User: The target is a bacterial S23 ribosomal protein.
Target sequence: MATGIENLKIYKMAEELEIRAYKNTLNFPREEKYTSANQIRRSSASVCNNIAESYHKSSIKEKIHILEIAKGEAEETRTNILRCGKKKFIDEKEADFISEKYIELLKAINGFIKFLKTKN
Starting minibinder: DFELSEDLLERMGSNSNVSEDSFVEFVAEAFEELNEAAGSKRPFTEEDRKMAKKGYKVYKTSGMSLETFIALVAEFMEEN

Modelled complex:
Amino acid sequence: MATGIENLKIYKMAEELEIRAYKNTLNFPREEKYTSANQIRRSSASVCNNIAESYHKSSIKEKIHILEIAKGEAEETRTNILRCGKKKFIDEKEADFISEKYIELLKAINGFIKFLKTKN
Amino acid sequence: DFELSEDLLERMGSNSNVSEDSFVEFVAEAFEELNEAAGSKRPFTEEDRKMAKKGYKVYKTSGMSLETFIALVAEFMEEN
Repeated sequence: MATGIENLKIYKMAEELEIRAYKNTLNFPREEKYTSANQIRRSSASVCNNIAESYHKSSIKEKIHILEIAKGEAEETRTNILRCGKKKFIDEKEADFISEKYIELLKAINGFIKFLKTKN
Repeated sequence: DFELSEDLLERMGSNSNVSEDSFVEFVAEAFEELNEAAGSKRPFTEEDRKMAKKGYKVYKTSGMSLETFIALVAEFMEEN
């Protein structure tokens, strides 16, 4: 194929965010390692995995369904990051930055879903 | 890792109120760059042009940057 999933714009955005979110969890309190840190790591990875899975679906309806799941995981990650900022596990400015980047990703996924719907 | 050319990105970045015709041409240019990177000979068809026009309507309400939306549309079209 001309391009692989790793070159898709929304996948690249999600991957950068997963890596950034992961790095921020490295300094969480030990008691949060298996709760907040794990929850953020799981959901941020799930965004990437769902975007990649949507690529491999042949039908437009299946692509949209999987992308909707990715949106849910992105919103879960965004709100968890914000709460971790309020809990002082993450610097609040950093949490706000990550939140704003997830908003950009959500807009991109929404726009792509709308575009896919024009293919009906 | 393929990326759109700096020339194309610069022209898109300077265009905050793009017309439908310019948008469609940006999609076509991005499509050709993706084709060249992939070694593909898939032509940009009249059906692709119609799809790009539908993309413009979505772009106008999306809140995304021109560069991001052009890349998404061109990538989808090149893959399909």

Expert: Every structure and binding effect described here is predicted by computation, not measured.

User: What happens when the binder takes F2H, L34D, L72Y and E75L together?

Expert: This mutant is expected to be a weaker binder, and it cannot be placed reliably on the target. In the starting design, which remains the current lead, Leu72 rests against target Lys9, Ile10 and Phe112, while Glu75 and the backbone of Phe2 form hydrogen bonds to the target. No single replacement can be blamed.

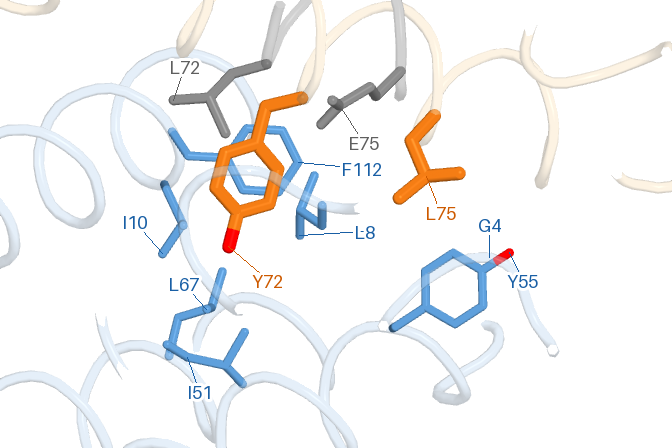
L72Y and E75L near target Leu8, Ile10, Tyr55 and Phe112, with old side chains gray, new ones orange and target residues blue. Only one of the repeated predictions is pictured each time, with dashes for its possible hydrogen bonds; the discussion ignores those that don't recur across predictions.

User: What about M64A, in the binder's loop before helix 4?

Expert: Computed binding goes up sharply. Met64 lies against target Lys107, Ala108 and Gly111, whereas alanine only grazes Lys107 and Ala108. The long side chain may have crowded this stretch of target helix, and trimming it may let the binder settle better. This becomes the current lead.

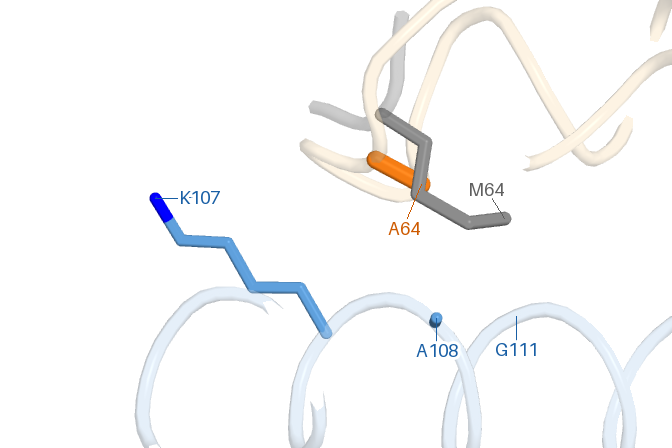
M64A with target Lys107, Ala108 and Gly111.

User: And E79D, near the end of the binder's helix 4?

Expert: It is predicted to be harmless, with no real gain. Like glutamate, aspartate touches target Tyr55 and hydrogen-bonds to it, so the shorter acid seems to reach well enough. The current lead keeps Glu79.

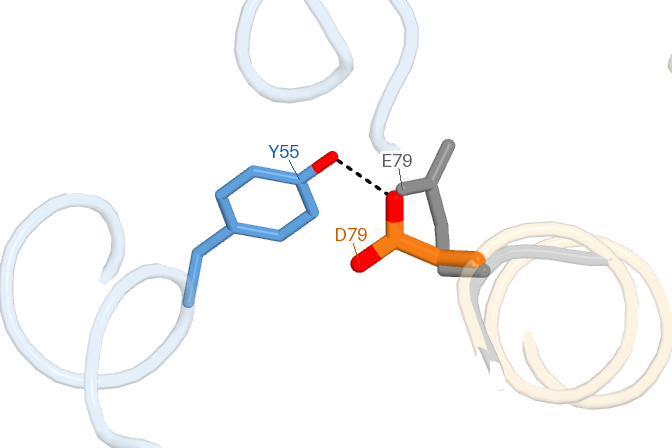
E79D with target Tyr55.

User: How does a mutant with S62D, L72Q, F76L and E79Q fare?

Expert: It is expected to be a much weaker binder, with no dependable bound structure, and is dropped. In the current lead, Leu72 meets target Ile10, Ala108 and Phe112, and Phe76 meets Ile60, Phe112, Phe115, Leu116 and Lys119. A polar or smaller side chain could suit these largely hydrophobic surfaces poorly, though the replacements are not separated here.

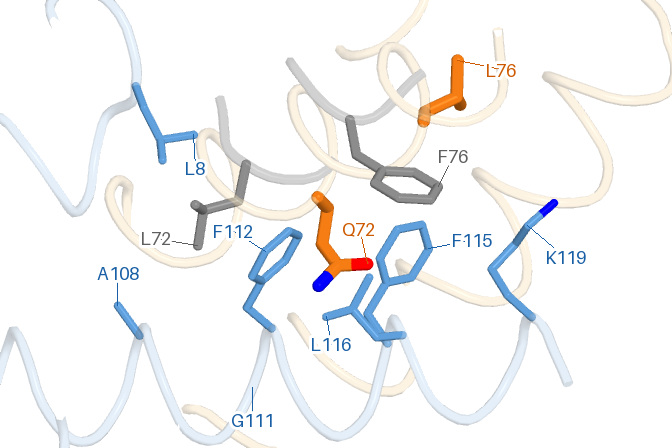
F76L and L72Q, overlaid on the earlier design's pose, with target Ala108, Phe112, Phe115 and Leu116.

User: What does L72M do in the binder's helix 4?

Expert: It is expected to enhance affinity. Methionine touches the same target residues as leucine: Ile10, Ala108 and Phe112. Its flexible, unbranched chain might fit a little differently in this setting, but the contacts do not explain the gain. The current lead now carries Met72.

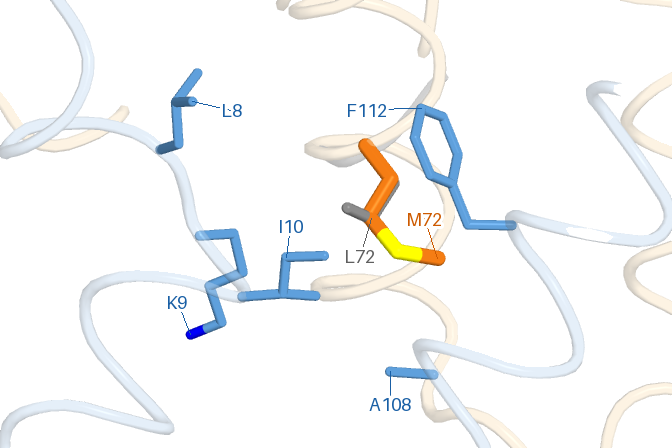
L72M with target Ile10, Ala108 and Phe112.

User: And D1S, at the binder's N-terminus?

Expert: Computed binding is essentially unchanged. Asp1 only brushes target Glu6 and Asn7, and serine brushes Asn7, so the charge here seems to matter little. Asp1 stays.

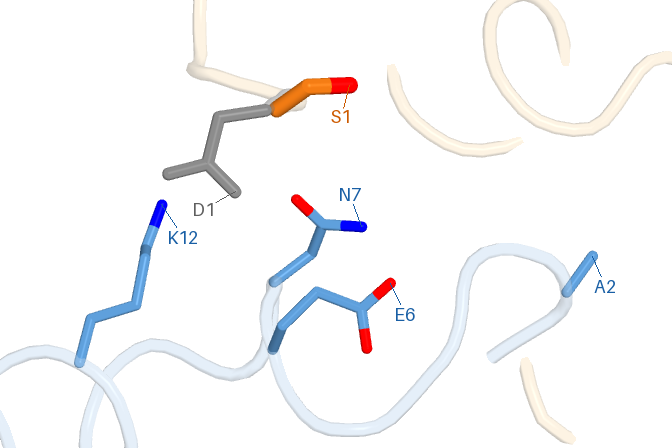
D1S with target Glu6 and Asn7.

User: What comes of combining F2L, M72K, F76H and E79F?

Expert: The combination is predicted to be very harmful, leaving the binder's placement uncertain. It puts a charge where Met72 meets target Ile10 and Phe112, and a polar ring where Phe76 meets Phe112, Phe115 and Leu116. Burying such groups is usually costly, which may contribute. The current lead stands.

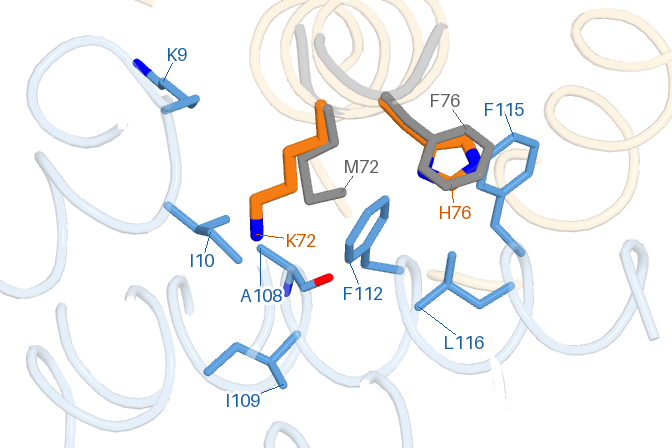
F76H and M72K, overlaid on the earlier design's pose, with target Ile10, Phe112, Phe115 and Leu116.

User: How about K50E, V58A, F69M and E75Q?

Expert: This mutant is expected to be a stronger binder and becomes the current lead. In the binder's helix 3, position 50 has no lasting target contact either way, while Ala58 keeps valine's contacts with target Lys114 and Phe115 but leaves Gly111. In helix 4, Met69 covers Gly111 as phenylalanine did. Gln75 keeps target Leu8, trades Lys9 for Thr3, and hydrogen-bonds to the backbone of Gly4 instead of Lys9.

Elsewhere, binder Thr61 gains a hydrogen bond to target Lys114, and Met72 shifts from Ala108 toward Leu8 and Lys9. The interface seems to resettle, but no one replacement can take the credit.

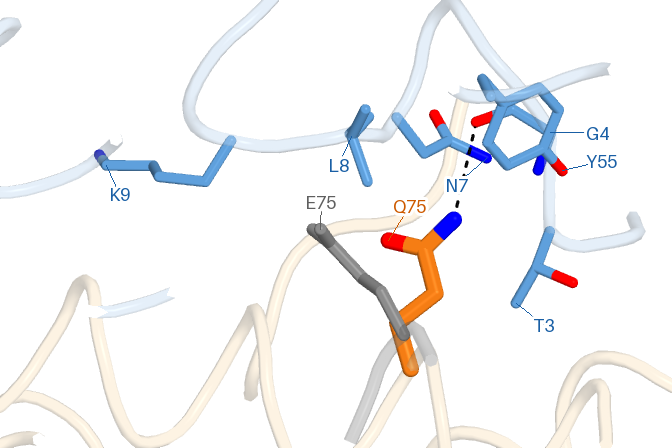
E75Q with target Thr3, Gly4, Leu8 and Lys9.

User: What does E79D do in this background?

Expert: Computed binding holds about level. Glu79 now hydrogen-bonds to target Thr3 as well as Tyr55, whereas aspartate keeps only Tyr55, suggesting that the Thr3 bond is dispensable. Glu79 is retained.

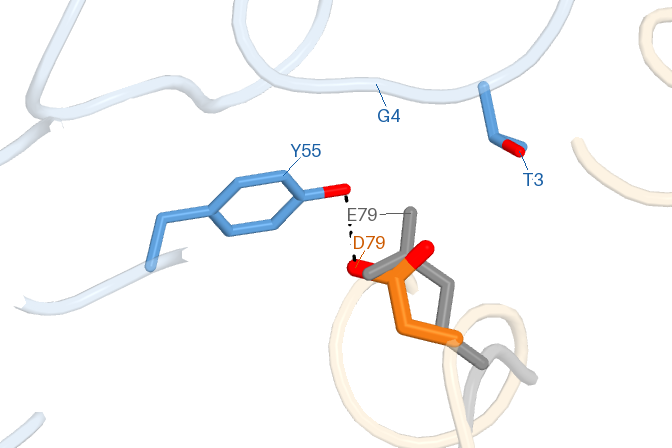
E79D with target Thr3, Gly4 and Tyr55.

User: And going back to leucine with M72L?

Expert: The replacement is predicted to be neutral. Both side chains lie against target Leu8, Lys9, Ile10 and Phe112. Methionine's earlier advantage apparently depends on its surroundings, and either hydrophobic residue serves here. The current lead keeps Met72.

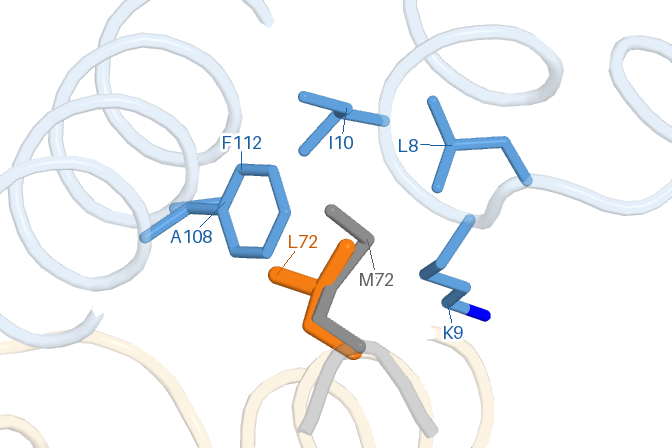
M72L with target Leu8, Lys9, Ile10 and Phe112.

User: What about S5T, A37E, A64M and Q75E together?

Expert: Computed binding goes down steeply, so the mutant is set aside. Binder Thr5 and Glu37 make no consistent target contact. Met64 again presses against target Ala108 and Gly111, while Glu75 loses Thr3 and returns its hydrogen bond from Gly4 to the Lys9 backbone. Renewed crowding at position 64 would fit the M64A result, but it is not isolated here.

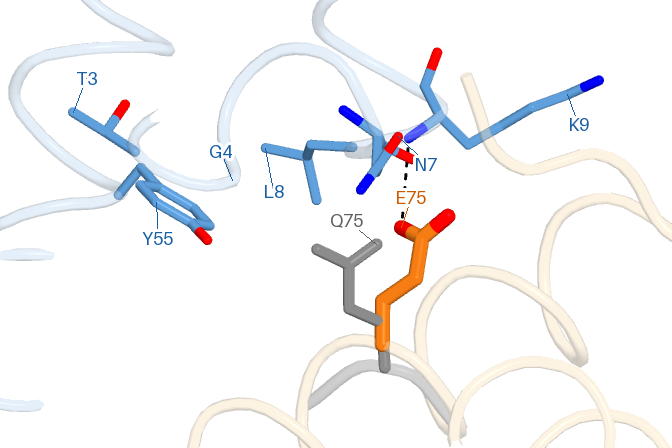
Q75E with target Thr3, Gly4, Leu8 and Lys9.

User: What does D1W do?

Expert: It is expected to reduce affinity. Asp1 skims target Met1, Glu6 and Asn7, while tryptophan lies against Lys12 instead. Since serine was tolerated, bulk is a likelier problem than the lost charge, though the contacts show no clear cause. The current lead is unchanged.

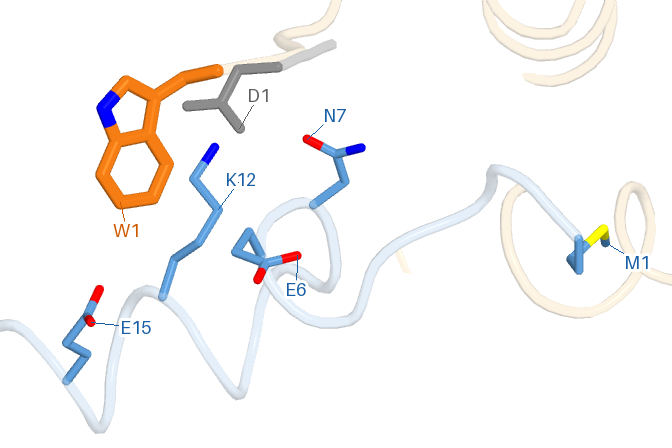
D1W with target Met1, Glu6, Asn7 and Lys12.

User: And F76L on its own?

Expert: It is expected to reduce affinity greatly. Leucine still touches target Phe115 and Lys119 but loses Ile60, Phe112 and Leu116. Being hydrophobic appears insufficient: the site probably needs the reach and flat face of an aromatic ring. Phe76 stays.

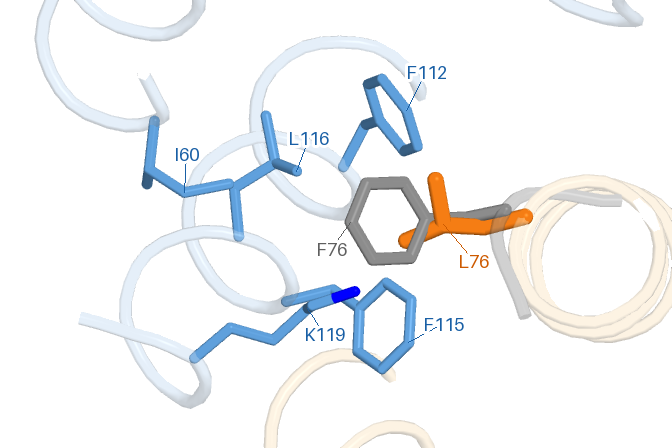
F76L with target Ile60, Phe112, Phe115, Leu116 and Lys119.

User: How does the binder respond to L34A, G63E, A64L and M77Y?

Expert: This mutant is expected to be a far weaker binder, and no trustworthy complex emerges. It shortens Leu34, which touches target Thr3 from the binder's helix 2, and enlarges Met77, which has no regular contact. It also adds bulk to the binder loop beside target Lys107 and Ala108. Any of these could contribute, and none is kept.

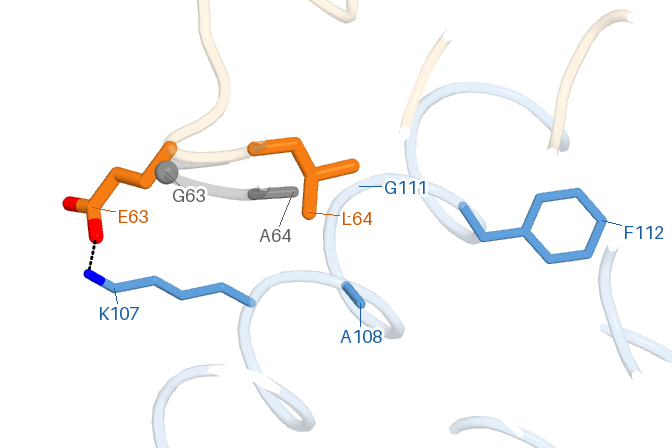
A64L and G63E with target Lys107, Ala108, Gly111 and Phe112.

User: What about M51Y, in the binder's helix 3?

Expert: It is predicted to be harmless but no improvement. Tyrosine lies against target Phe115 and Lys119 just as methionine does, although binder Phe76 loses touch with Lys119. There seems to be room for either large side chain, and the current lead keeps Met51.

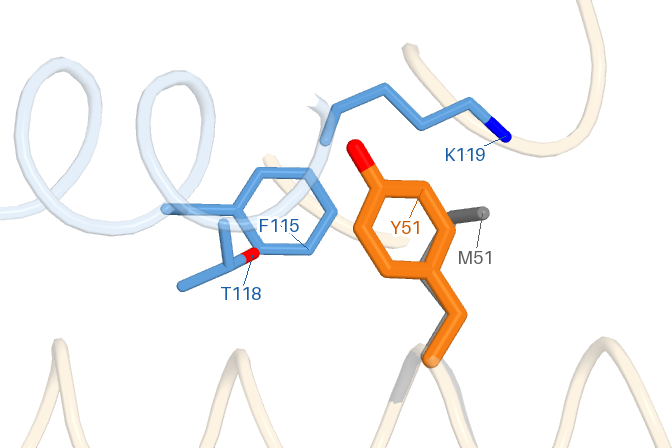
M51Y with target Phe115, Thr118 and Lys119.

User: And M77Y alone, in the binder's helix 4?

Expert: Computed binding goes down a long way. Unlike methionine, tyrosine reaches target Phe115, while binder Gln75 moves its hydrogen bond from target Gly4 to Asn7. The ring may disturb the fit around Phe115, which other binder residues already cover, but the contacts do not account for so large a loss. Met77 remains.

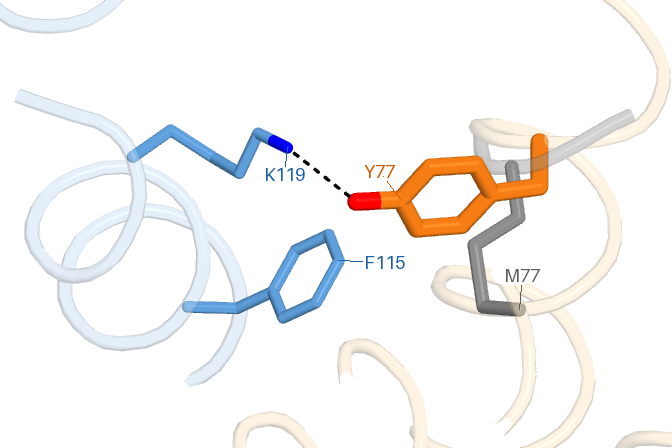
M77Y with target Phe115 and Lys119.

User: What does F76H do by itself?

Expert: It is predicted to be harmful. Histidine keeps target Phe112 and Phe115 but loses Ile60, Leu116 and Lys119. The loss is milder than with leucine, perhaps because a flat ring preserves contact with both phenylalanines, though this smaller, polar one fills the site poorly. The current lead keeps Phe76.

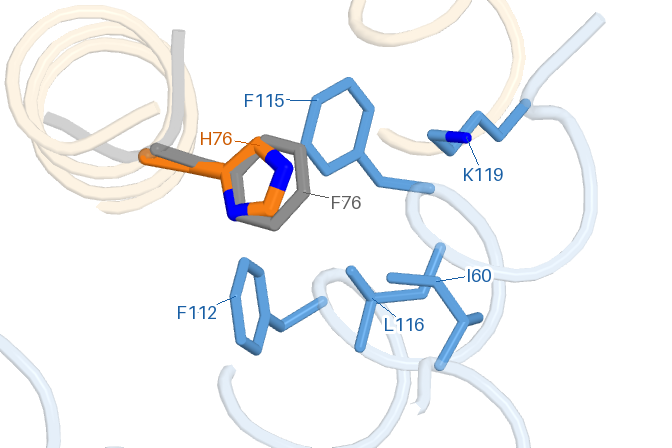
F76H with target Ile60, Phe112, Phe115, Leu116 and Lys119.

User: Which design comes out best overall?

Expert: The one carrying K50E, V58A, M64A, F69M, L72M and E75Q. It is expected to be a much stronger binder than the starting design, and its interface is modelled with confidence.
Final sequence: DFELSEDLLERMGSNSNVSEDSFVEFVAEAFEELNEAAGSKRPFTEEDREMAKKGYKAYKTSGASLETMIAMVAQFMEEN

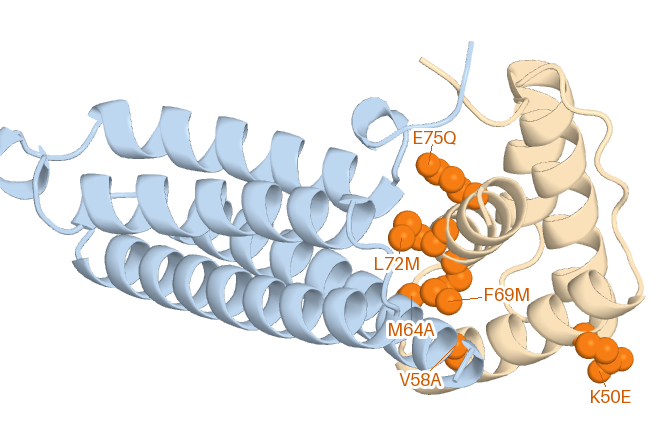
The final complex, with the target pale blue, the binder pale orange and side chains that differ from the start as orange spheres.

User: So what does this target want from a binder?

Expert: The predictions favor a hydrophobic core supplied by the binder's helices 3 and 4. Position 76 does best with phenylalanine, spanning target Ile60, Phe112, Phe115, Leu116 and Lys119. Position 72 takes methionine or leucine against target Ile10 and Phe112, and position 51 takes methionine or tyrosine beside Phe115. Position 64 favors a small side chain near target Lys107 and Ala108. Binder Ala58, Met69 and Gln75 belong to a favorable set, though their separate contributions are unknown.

Around that core, polar residues suit the rim: either acid at binder position 79 bonds to target Tyr55, Thr61 bonds to target Lys114, and Glu67 forms a salt bridge with target Lys9, the last two untested by replacement.

The predictions argue against leucine or histidine at binder position 76, methionine at 64, tyrosine at 77 and tryptophan at 1. Polar or charged residues at 72 also look risky, though they appear only in combinations. Added contact does not by itself raise computed binding, and near target Ala108 the predictions favor leaving room.